# Reading a minibinder interface, substitution by substitution

The binder covers a target surface made of nonpolar helical patches, a proline-containing loop and several strands, with arginines scattered among them. The target is a limonene-1,2-epoxide hydrolase domain-containing protein from Actinomycetes, possibly just one domain of it.

Target sequence: MTNPSEVVLALLRATETLDEAAVVRHMGEKVVWRNMPFPAARGKKTVERHLGLMNRAVTGVEVRVHHIAATGNVVLTQRTDVIRRGGFEAAFWVCGTFVVKDGKVVLWRDHYDHAYVAGAFLKGLAKLALGALRKAVFAQPVGR

The starting binder has 64 residues and makes contact mainly through two helices: MSERKMKMRIFYAFVYAMFVLQGEKEHGTKFVGEFIEFFDEEDEGDELLMEEDLKLIDKLINGN

The two are predicted to dock like this:
Amino acid sequence: MTNPSEVVLALLRATETLDEAAVVRHMGEKVVWRNMPFPAARGKKTVERHLGLMNRAVTGVEVRVHHIAATGNVVLTQRTDVIRRGGFEAAFWVCGTFVVKDGKVVLWRDHYDHAYVAGAFLKGLAKLALGALRKAVFAQPVGR
Amino acid sequence: MSERKMKMRIFYAFVYAMFVLQGEKEHGTKFVGEFIEFFDEEDEGDELLMEEDLKLIDKLINGN
Repeated sequence: MTNPSEVVLALLRATETLDEAAVVRHMGEKVVWRNMPFPAARGKKTVERHLGLMNRAVTGVEVRVHHIAATGNVVLTQRTDVIRRGGFEAAFWVCGTFVVKDGKVVLWRDHYDHAYVAGAFLKGLAKLALGALRKAVFAQPVGR
Repeated sequence: MSERKMKMRIFYAFVYAMFVLQGEKEHGTKFVGEFIEFFDEEDEGDELLMEEDLKLIDKLINGN
């Protein structure tokens, strides 16, 4: 019998590989992935397509699990999820609810403060803009 | 326009800016377009209330 928390941790570790097939291997055929404000993805193939689209936008994902607890087949996580693309980085706090049935995740529902997420994104964008400005100011002019 | 739709549009704008600031404007336009189109096609049924999500969890666990 597979511990529900271990199933969830394995799924979350798989997200860091940017391999959506590896992630959905931990899911049941009728999985529901709800990531408000976006529409729910229903079914393993749909979730795989959503993850694949997201994986094309990033070069790195890191999932920092701070707390995890289970009550029966329901698993609750408190995490910091980090996404990266080039010089862009955004880290945001998220709480997730998972349901595990027969060793597979059948529900993955994330909740996060949308103002916090917007702030994390803006911070990442500001750091990108600052880095671009530094390169422009300190770059060797054309005709050197 | 619903609060949910507005939040999605703000997210699309942030992602687009991320691509533009890194010189990837064409990739950004394509990604955002595919993202929006995909979610618009999957938008039905997403207005389930929290209560209905809890009922789904109970059904999956207890088989009711």

All structures and binding changes here come from computer prediction, and none is measured. Each mutant is built from and compared with the template, the best design so far. Substitutions always belong to the binder.

## 1. Q22M and L48H

How do these substitutions affect the starting design?

Result: Predicted affinity decreases. Binder Gln22 hydrogen-bonds to the backbone of target Arg85 and Gly87, a role methionine cannot fill, while binder Leu48 has no steady contact. Losing the amide is a plausible cause, but the mutant cannot be placed reliably.

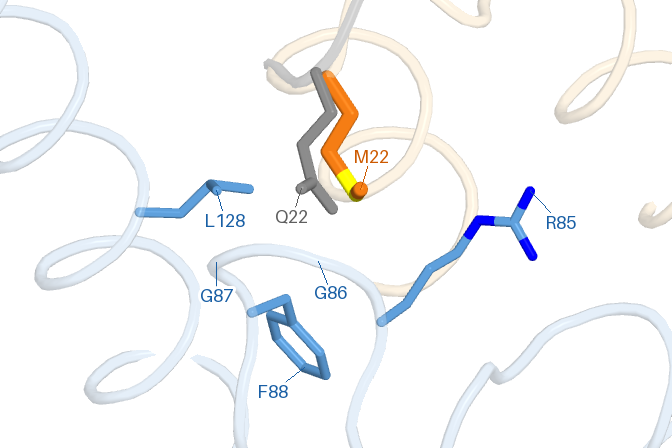
Q22M near target Arg85, Gly87 and Leu128, with the old side chain gray, the new one orange and target residues blue. Here and below, any dashes link polar atoms that lie close in one sampled model; the text follows the consensus of the predictions, so the two can differ.

## 2. K7R and I61M

What follows from one conservative substitution in each helix?

Result: The pair is predicted to diminish binding. Binder Lys7 rests against target Pro37 and hydrogen-bonds to target His114, while binder Ile61 touches target Val74. The mutant's pose is uncertain, leaving the cause open.

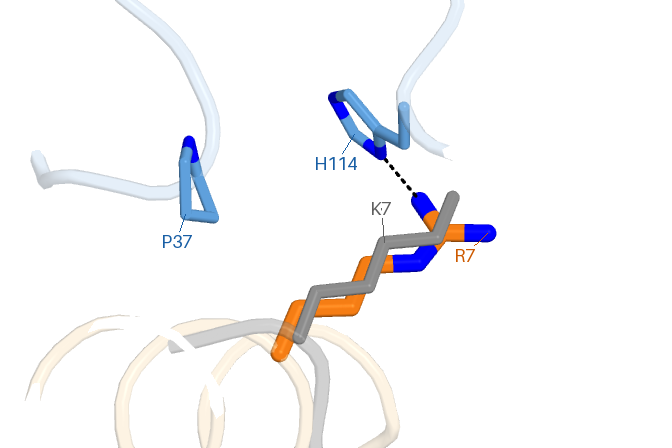
K7R beside target Pro37 and His114.

## 3. F39L and I61M

What if I61M accompanies a leucine at position 39?

Result: Predicted affinity is about unchanged. Binder Leu39 keeps target Pro39 but loses target Phe38 and His50. Binder Met61 adds target Thr71, and binder Leu49 reaches target Ala40, so gains may offset losses. The template stays.

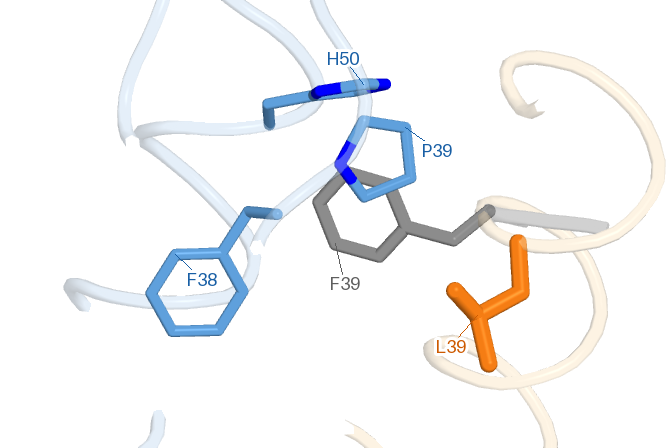
F39L with target Phe38, Pro39 and His50.

## 4. M18W and D53Q

How does a tryptophan in helix 1 fare alongside a neutralized aspartate?

Result: The predicted effect is strongly negative, with no dependable pose. Binder Met18 fits against target Arg85 and Phe88, where a rigid indole may be too bulky. Binder Asp53 only grazes target Arg34 and Arg109, though its charge could also matter.

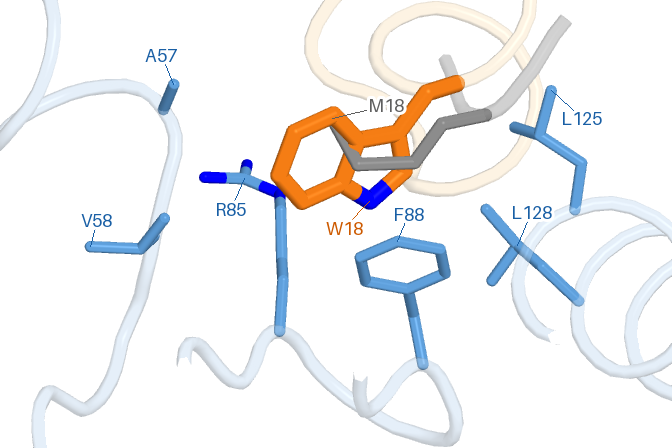
M18W among target Ala57, Arg85 and Phe88.

## 5. F35D and M50Q

What happens when two nonpolar side chains in helix 2 become polar?

Result: Predicted affinity decreases sharply. Binder Phe35 lies against target Phe38 and Leu53, whereas binder Met50 just brushes target Arg109. Burying a carboxylate at position 35 is probably costly, although no trustworthy pose confirms this.

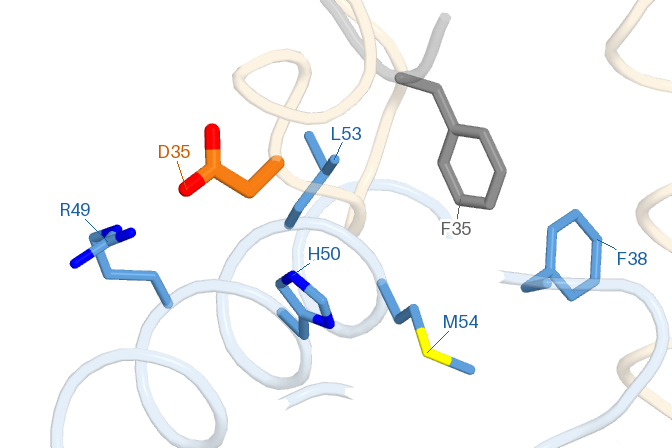
F35D laid onto the template's pose, near target Phe38, Leu53 and Met54.

## 6. F14Y and F35Y

What do two added hydroxyl groups do?

Result: They are predicted to diminish binding greatly. Binder Phe14 sits among target Ala118, Phe121, Leu122 and Leu125, and binder Phe35 also has nonpolar partners. Either hydroxyl might lack a hydrogen-bond partner, but the mutant's placement is unresolved.

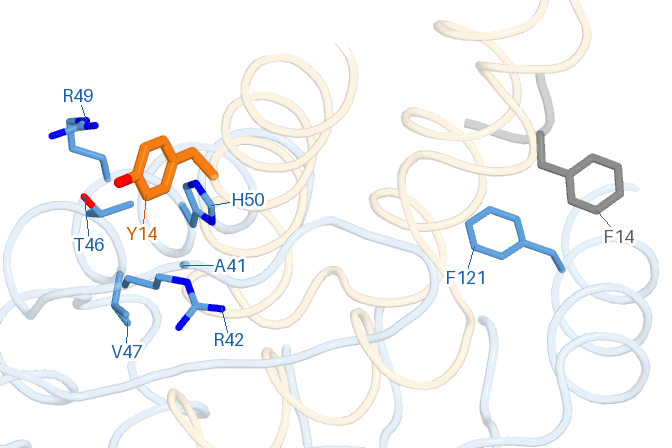
F14Y laid onto the template's pose, with target residues including His50 and Phe121.

## 7. F19W

How does position 19 respond to a larger ring system?

Result: Predicted affinity decreases steeply. Binder Phe19 contacts target Ala57 and Arg85. This substitution alone leaves the pose in doubt, suggesting that the site has little room for an indole.

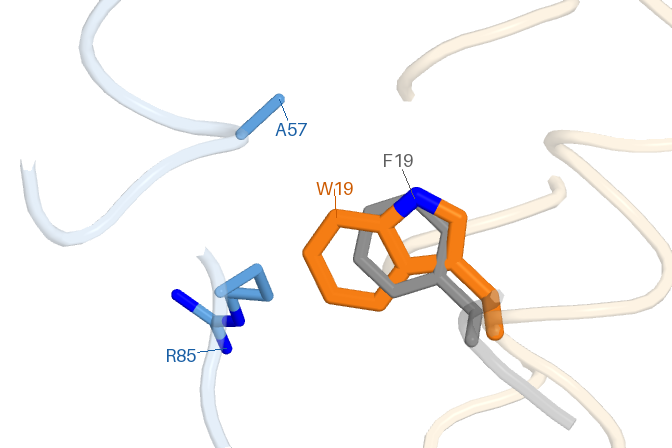
F19W next to target Ala57 and Arg85.

## 8. Q22V

What does valine do at position 22?

Result: The predicted effect is negative, and the pose is unreliable. Valine's side chain cannot reproduce the hydrogen bonds from binder Gln22 to the target backbone. Together with mutant 1, this suggests that the amide matters.

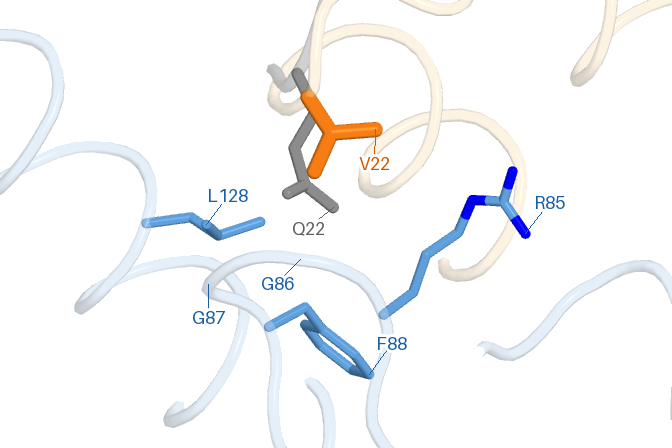
Q22V near target Arg85, Gly87 and Leu128.

## 9. F11W and E24D

What comes of enlarging an aromatic residue while shortening an acid?

Result: This combination is predicted to diminish binding. Binder Phe11 meets target Phe38 and Phe121, and binder Glu24 forms a salt bridge with target Arg85. Crowding or reduced reach could be responsible, but no firm pose distinguishes them.

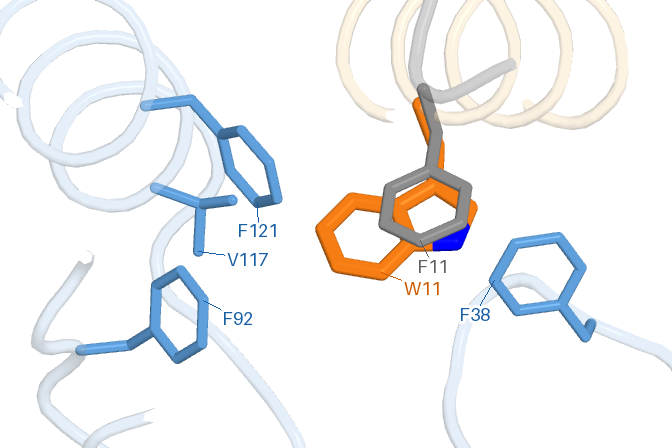
F11W among target Phe38, Val117 and Phe121.

## 10. F35M and D43F

What if helix 2 gives up one phenylalanine and acquires another?

Result: Predicted affinity increases. Binder Met35 retains target Phe38 and Leu53, while position 43 has no steady contact before or after. Target Leu53 trades contact with binder Phe31 for binder Phe38. Flexible methionine may let the helix settle, but neither substitution is tested alone. Both enter the template.

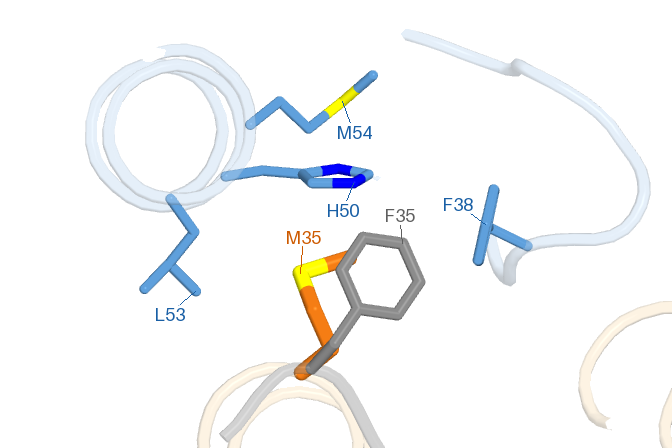
F35M with target Phe38, Leu53 and Met54.

## 11. M8F and F14W

How does helix 1 respond to two bulkier residues?

Result: The predicted effect is negative. Binder Met8 touches target Pro37, Phe38 and Pro39, of which its replacement keeps only Phe38. Nearby binder residues also lose contacts with that loop. Binder Trp14 retains the old partners, so disturbed loop packing seems the likelier explanation.

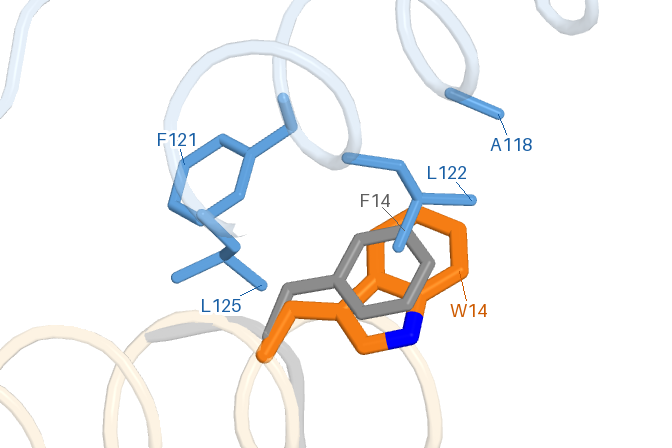
F14W against target Ala118, Phe121, Leu122 and Leu125.

## 12. F31L

What does a smaller nonpolar side chain do at position 31?

Result: It is predicted to boost binding. Binder Phe31 touches only target Ala57, whereas leucine also meets target Arg56. Binder Arg4 gains target Met36 and a hydrogen bond to the backbone of target Phe38, and binder Phe11 gains target Met54. Despite some lost packing at binder Tyr12 and Glu34, leucine may seat the helices better. F31L joins the template.

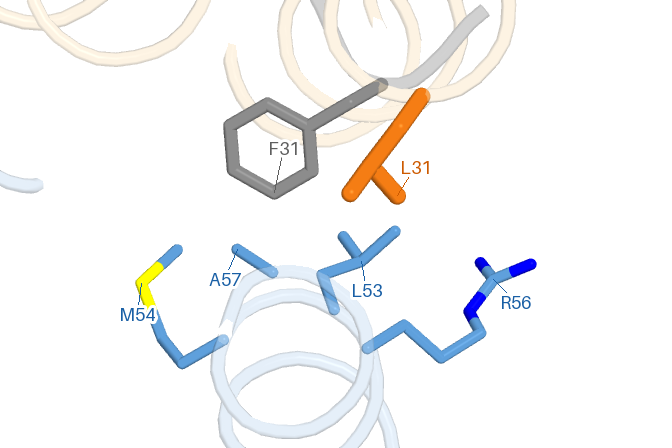
F31L near target Leu53, Arg56 and Ala57.

## 13. F11Y and E42N

What follows from adding a hydroxyl and removing a charge?

Result: Predicted affinity decreases. Binder Tyr11 exchanges target Met54 for target Pro37 and Val117, and hydrogen-bonds to target His114 as binder Lys7 loses that bond. Binder position 42 still touches target Pro39. The new hydrogen bond may merely displace an existing one.

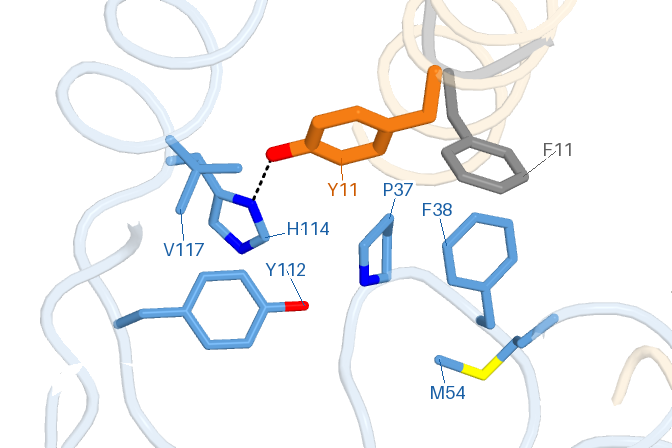
F11Y among target Phe38, Met54, His114 and Val117.

## 14. K7Y and E24N

How does the binder fare with two charged residues made neutral?

Result: The predicted effect is strongly negative. Binder Tyr7 lies against target Met36 and Pro37 but loses target His114, while binder Asn24 gives up the salt bridge to target Arg85. Binder Arg4 also releases target Pro37. These polar losses may add up.

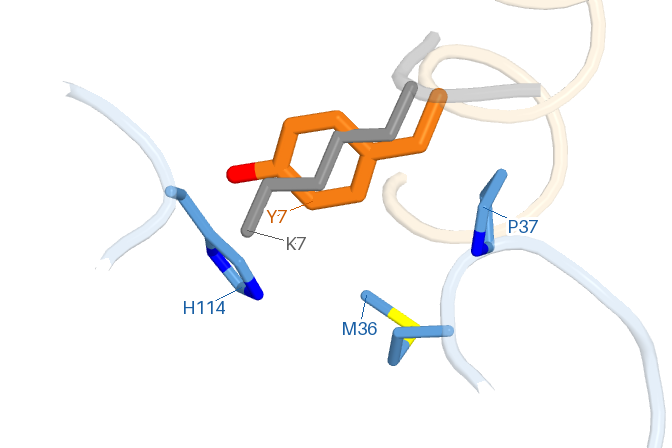
K7Y beside target Met36, Pro37 and His114.

## 15. F39W

What does tryptophan do at position 39?

Result: It is predicted to diminish binding. Binder Trp39 keeps target Phe38, Pro39 and His50, but both it and binder Phe11 lose target Met54. Binder Arg4 loses the contacts gained with F31L, suggesting that the larger ring shifts the fit.

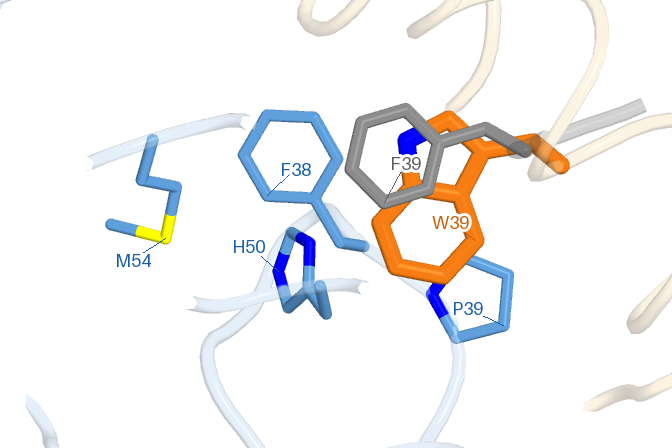
F39W with target Phe38, Pro39, His50 and Met54.

## 16. E24Q and F39H

What happens with an amide at position 24 and an imidazole at 39?

Result: Predicted affinity decreases. Binder Gln24 replaces the salt bridge to target Arg85 with a hydrogen bond. Binder His39 hydrogen-bonds to target His50 but loses target Met54. The new bonds apparently fail to repay the lost charge pairing and packing.

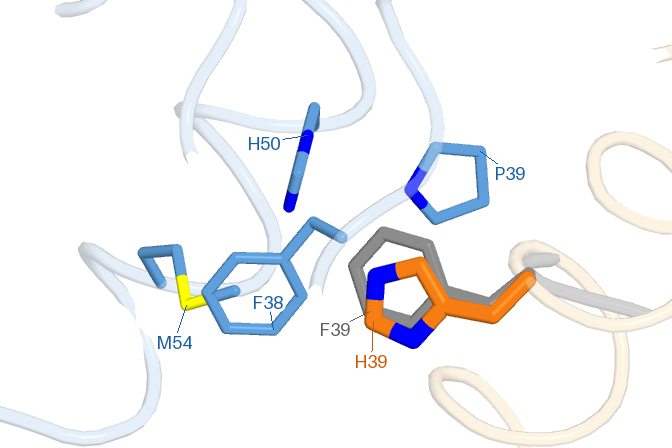
F39H near target Phe38, His50 and Met54.

## 17. F14Y and F39I

How does F14Y fare with isoleucine at position 39?

Result: The pair is predicted to diminish binding severely. Binder Tyr14 keeps its nonpolar neighbors, binder Ile39 loses target His50 and Met54, and binder Lys7 leaves target His114. Both mutants containing F14Y fare very poorly, which casts suspicion on the hydroxyl without isolating it.

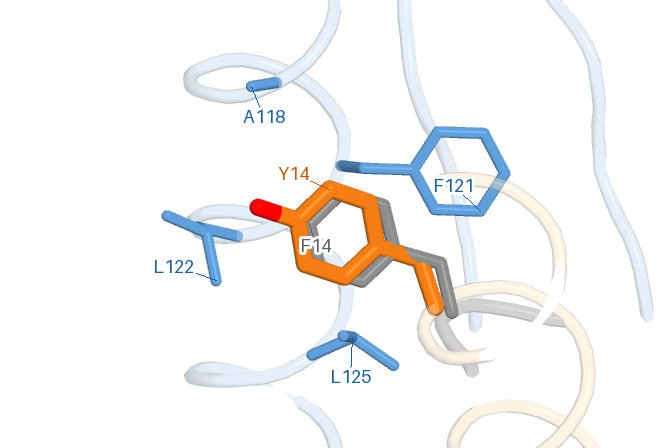
F14Y among target Ala118, Phe121, Leu122 and Leu125.

## 18. G45I and L54E

What comes of changing two positions that lack steady target contacts?

Result: The predicted effect is positive. Binder Glu54 forms a salt bridge with target Arg109, while binder Ile45 only skims target Arg42. Binder Asp46 gains a hydrogen bond to the backbone of target Ala40. Charge pairing may help, and replacing glycine may steady the helix. Both substitutions are carried forward.

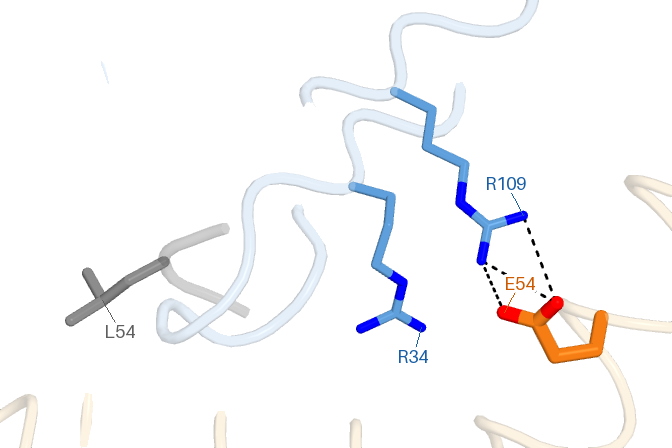
L54E near target Arg34 and Arg109, with the old binder laid onto the new pose.

## 19. E42Q

What does neutralizing position 42 do by itself?

Result: Predicted affinity stays about the same. Glutamate and glutamine both rest on target Pro39, so this contact seems not to need a charge. The template is retained.

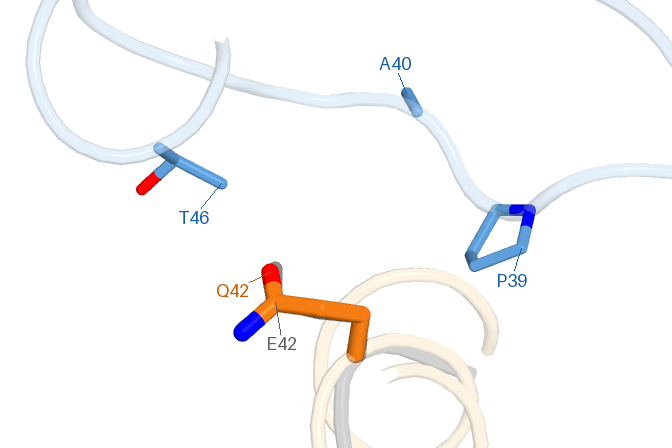
E42Q beside target Pro39, Ala40 and Thr46.

## What this target wants from a binder

The best design is mutant 18, which carries F31L, F35M, D43F, G45I and L54E and has far higher predicted affinity than the start.

Final sequence: MSERKMKMRIFYAFVYAMFVLQGEKEHGTKLVGEMIEFFDEEFEIDELLMEEDEKLIDKLINGN

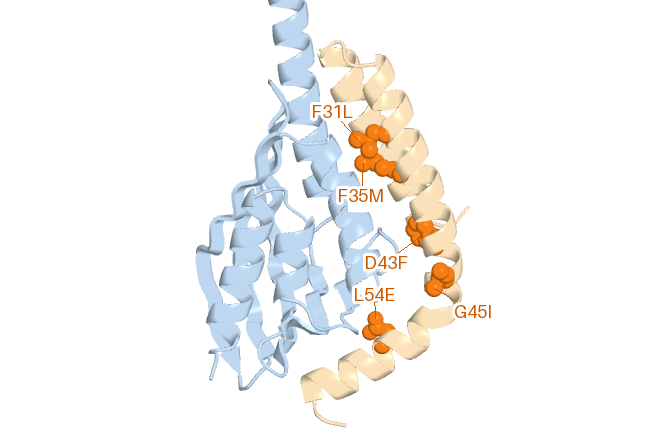
The final complex, with the target pale blue, the binder pale orange and side chains that differ from the start as orange spheres.

The predictions favor a nonpolar core of moderate bulk. On binder helix 1, this means Met8, Phe11, Phe14, Met18 and Phe19. On helix 2, it means Leu31 against target Arg56 and Ala57, Met35 against target Leu53 and Met54, and Phe39 spanning the target's proline-containing loop and neighboring helix.

Around that core, they favor matched polar partners: binder Lys7 with target His114, binder Gln22 with the target backbone, and binder Glu24 and Glu54 with target Arg85 and Arg109, respectively. Binder position 42 tolerates glutamine.

They disfavor tryptophan in the core, hydroxyls or charges facing nonpolar patches, and loss of the acid's charge or reach at position 24. Many of these preferences rest on paired substitutions, so the clearest predicted lessons are to keep binder Phe19 and Gln22, choose leucine over phenylalanine at 31, and avoid tryptophan at 39.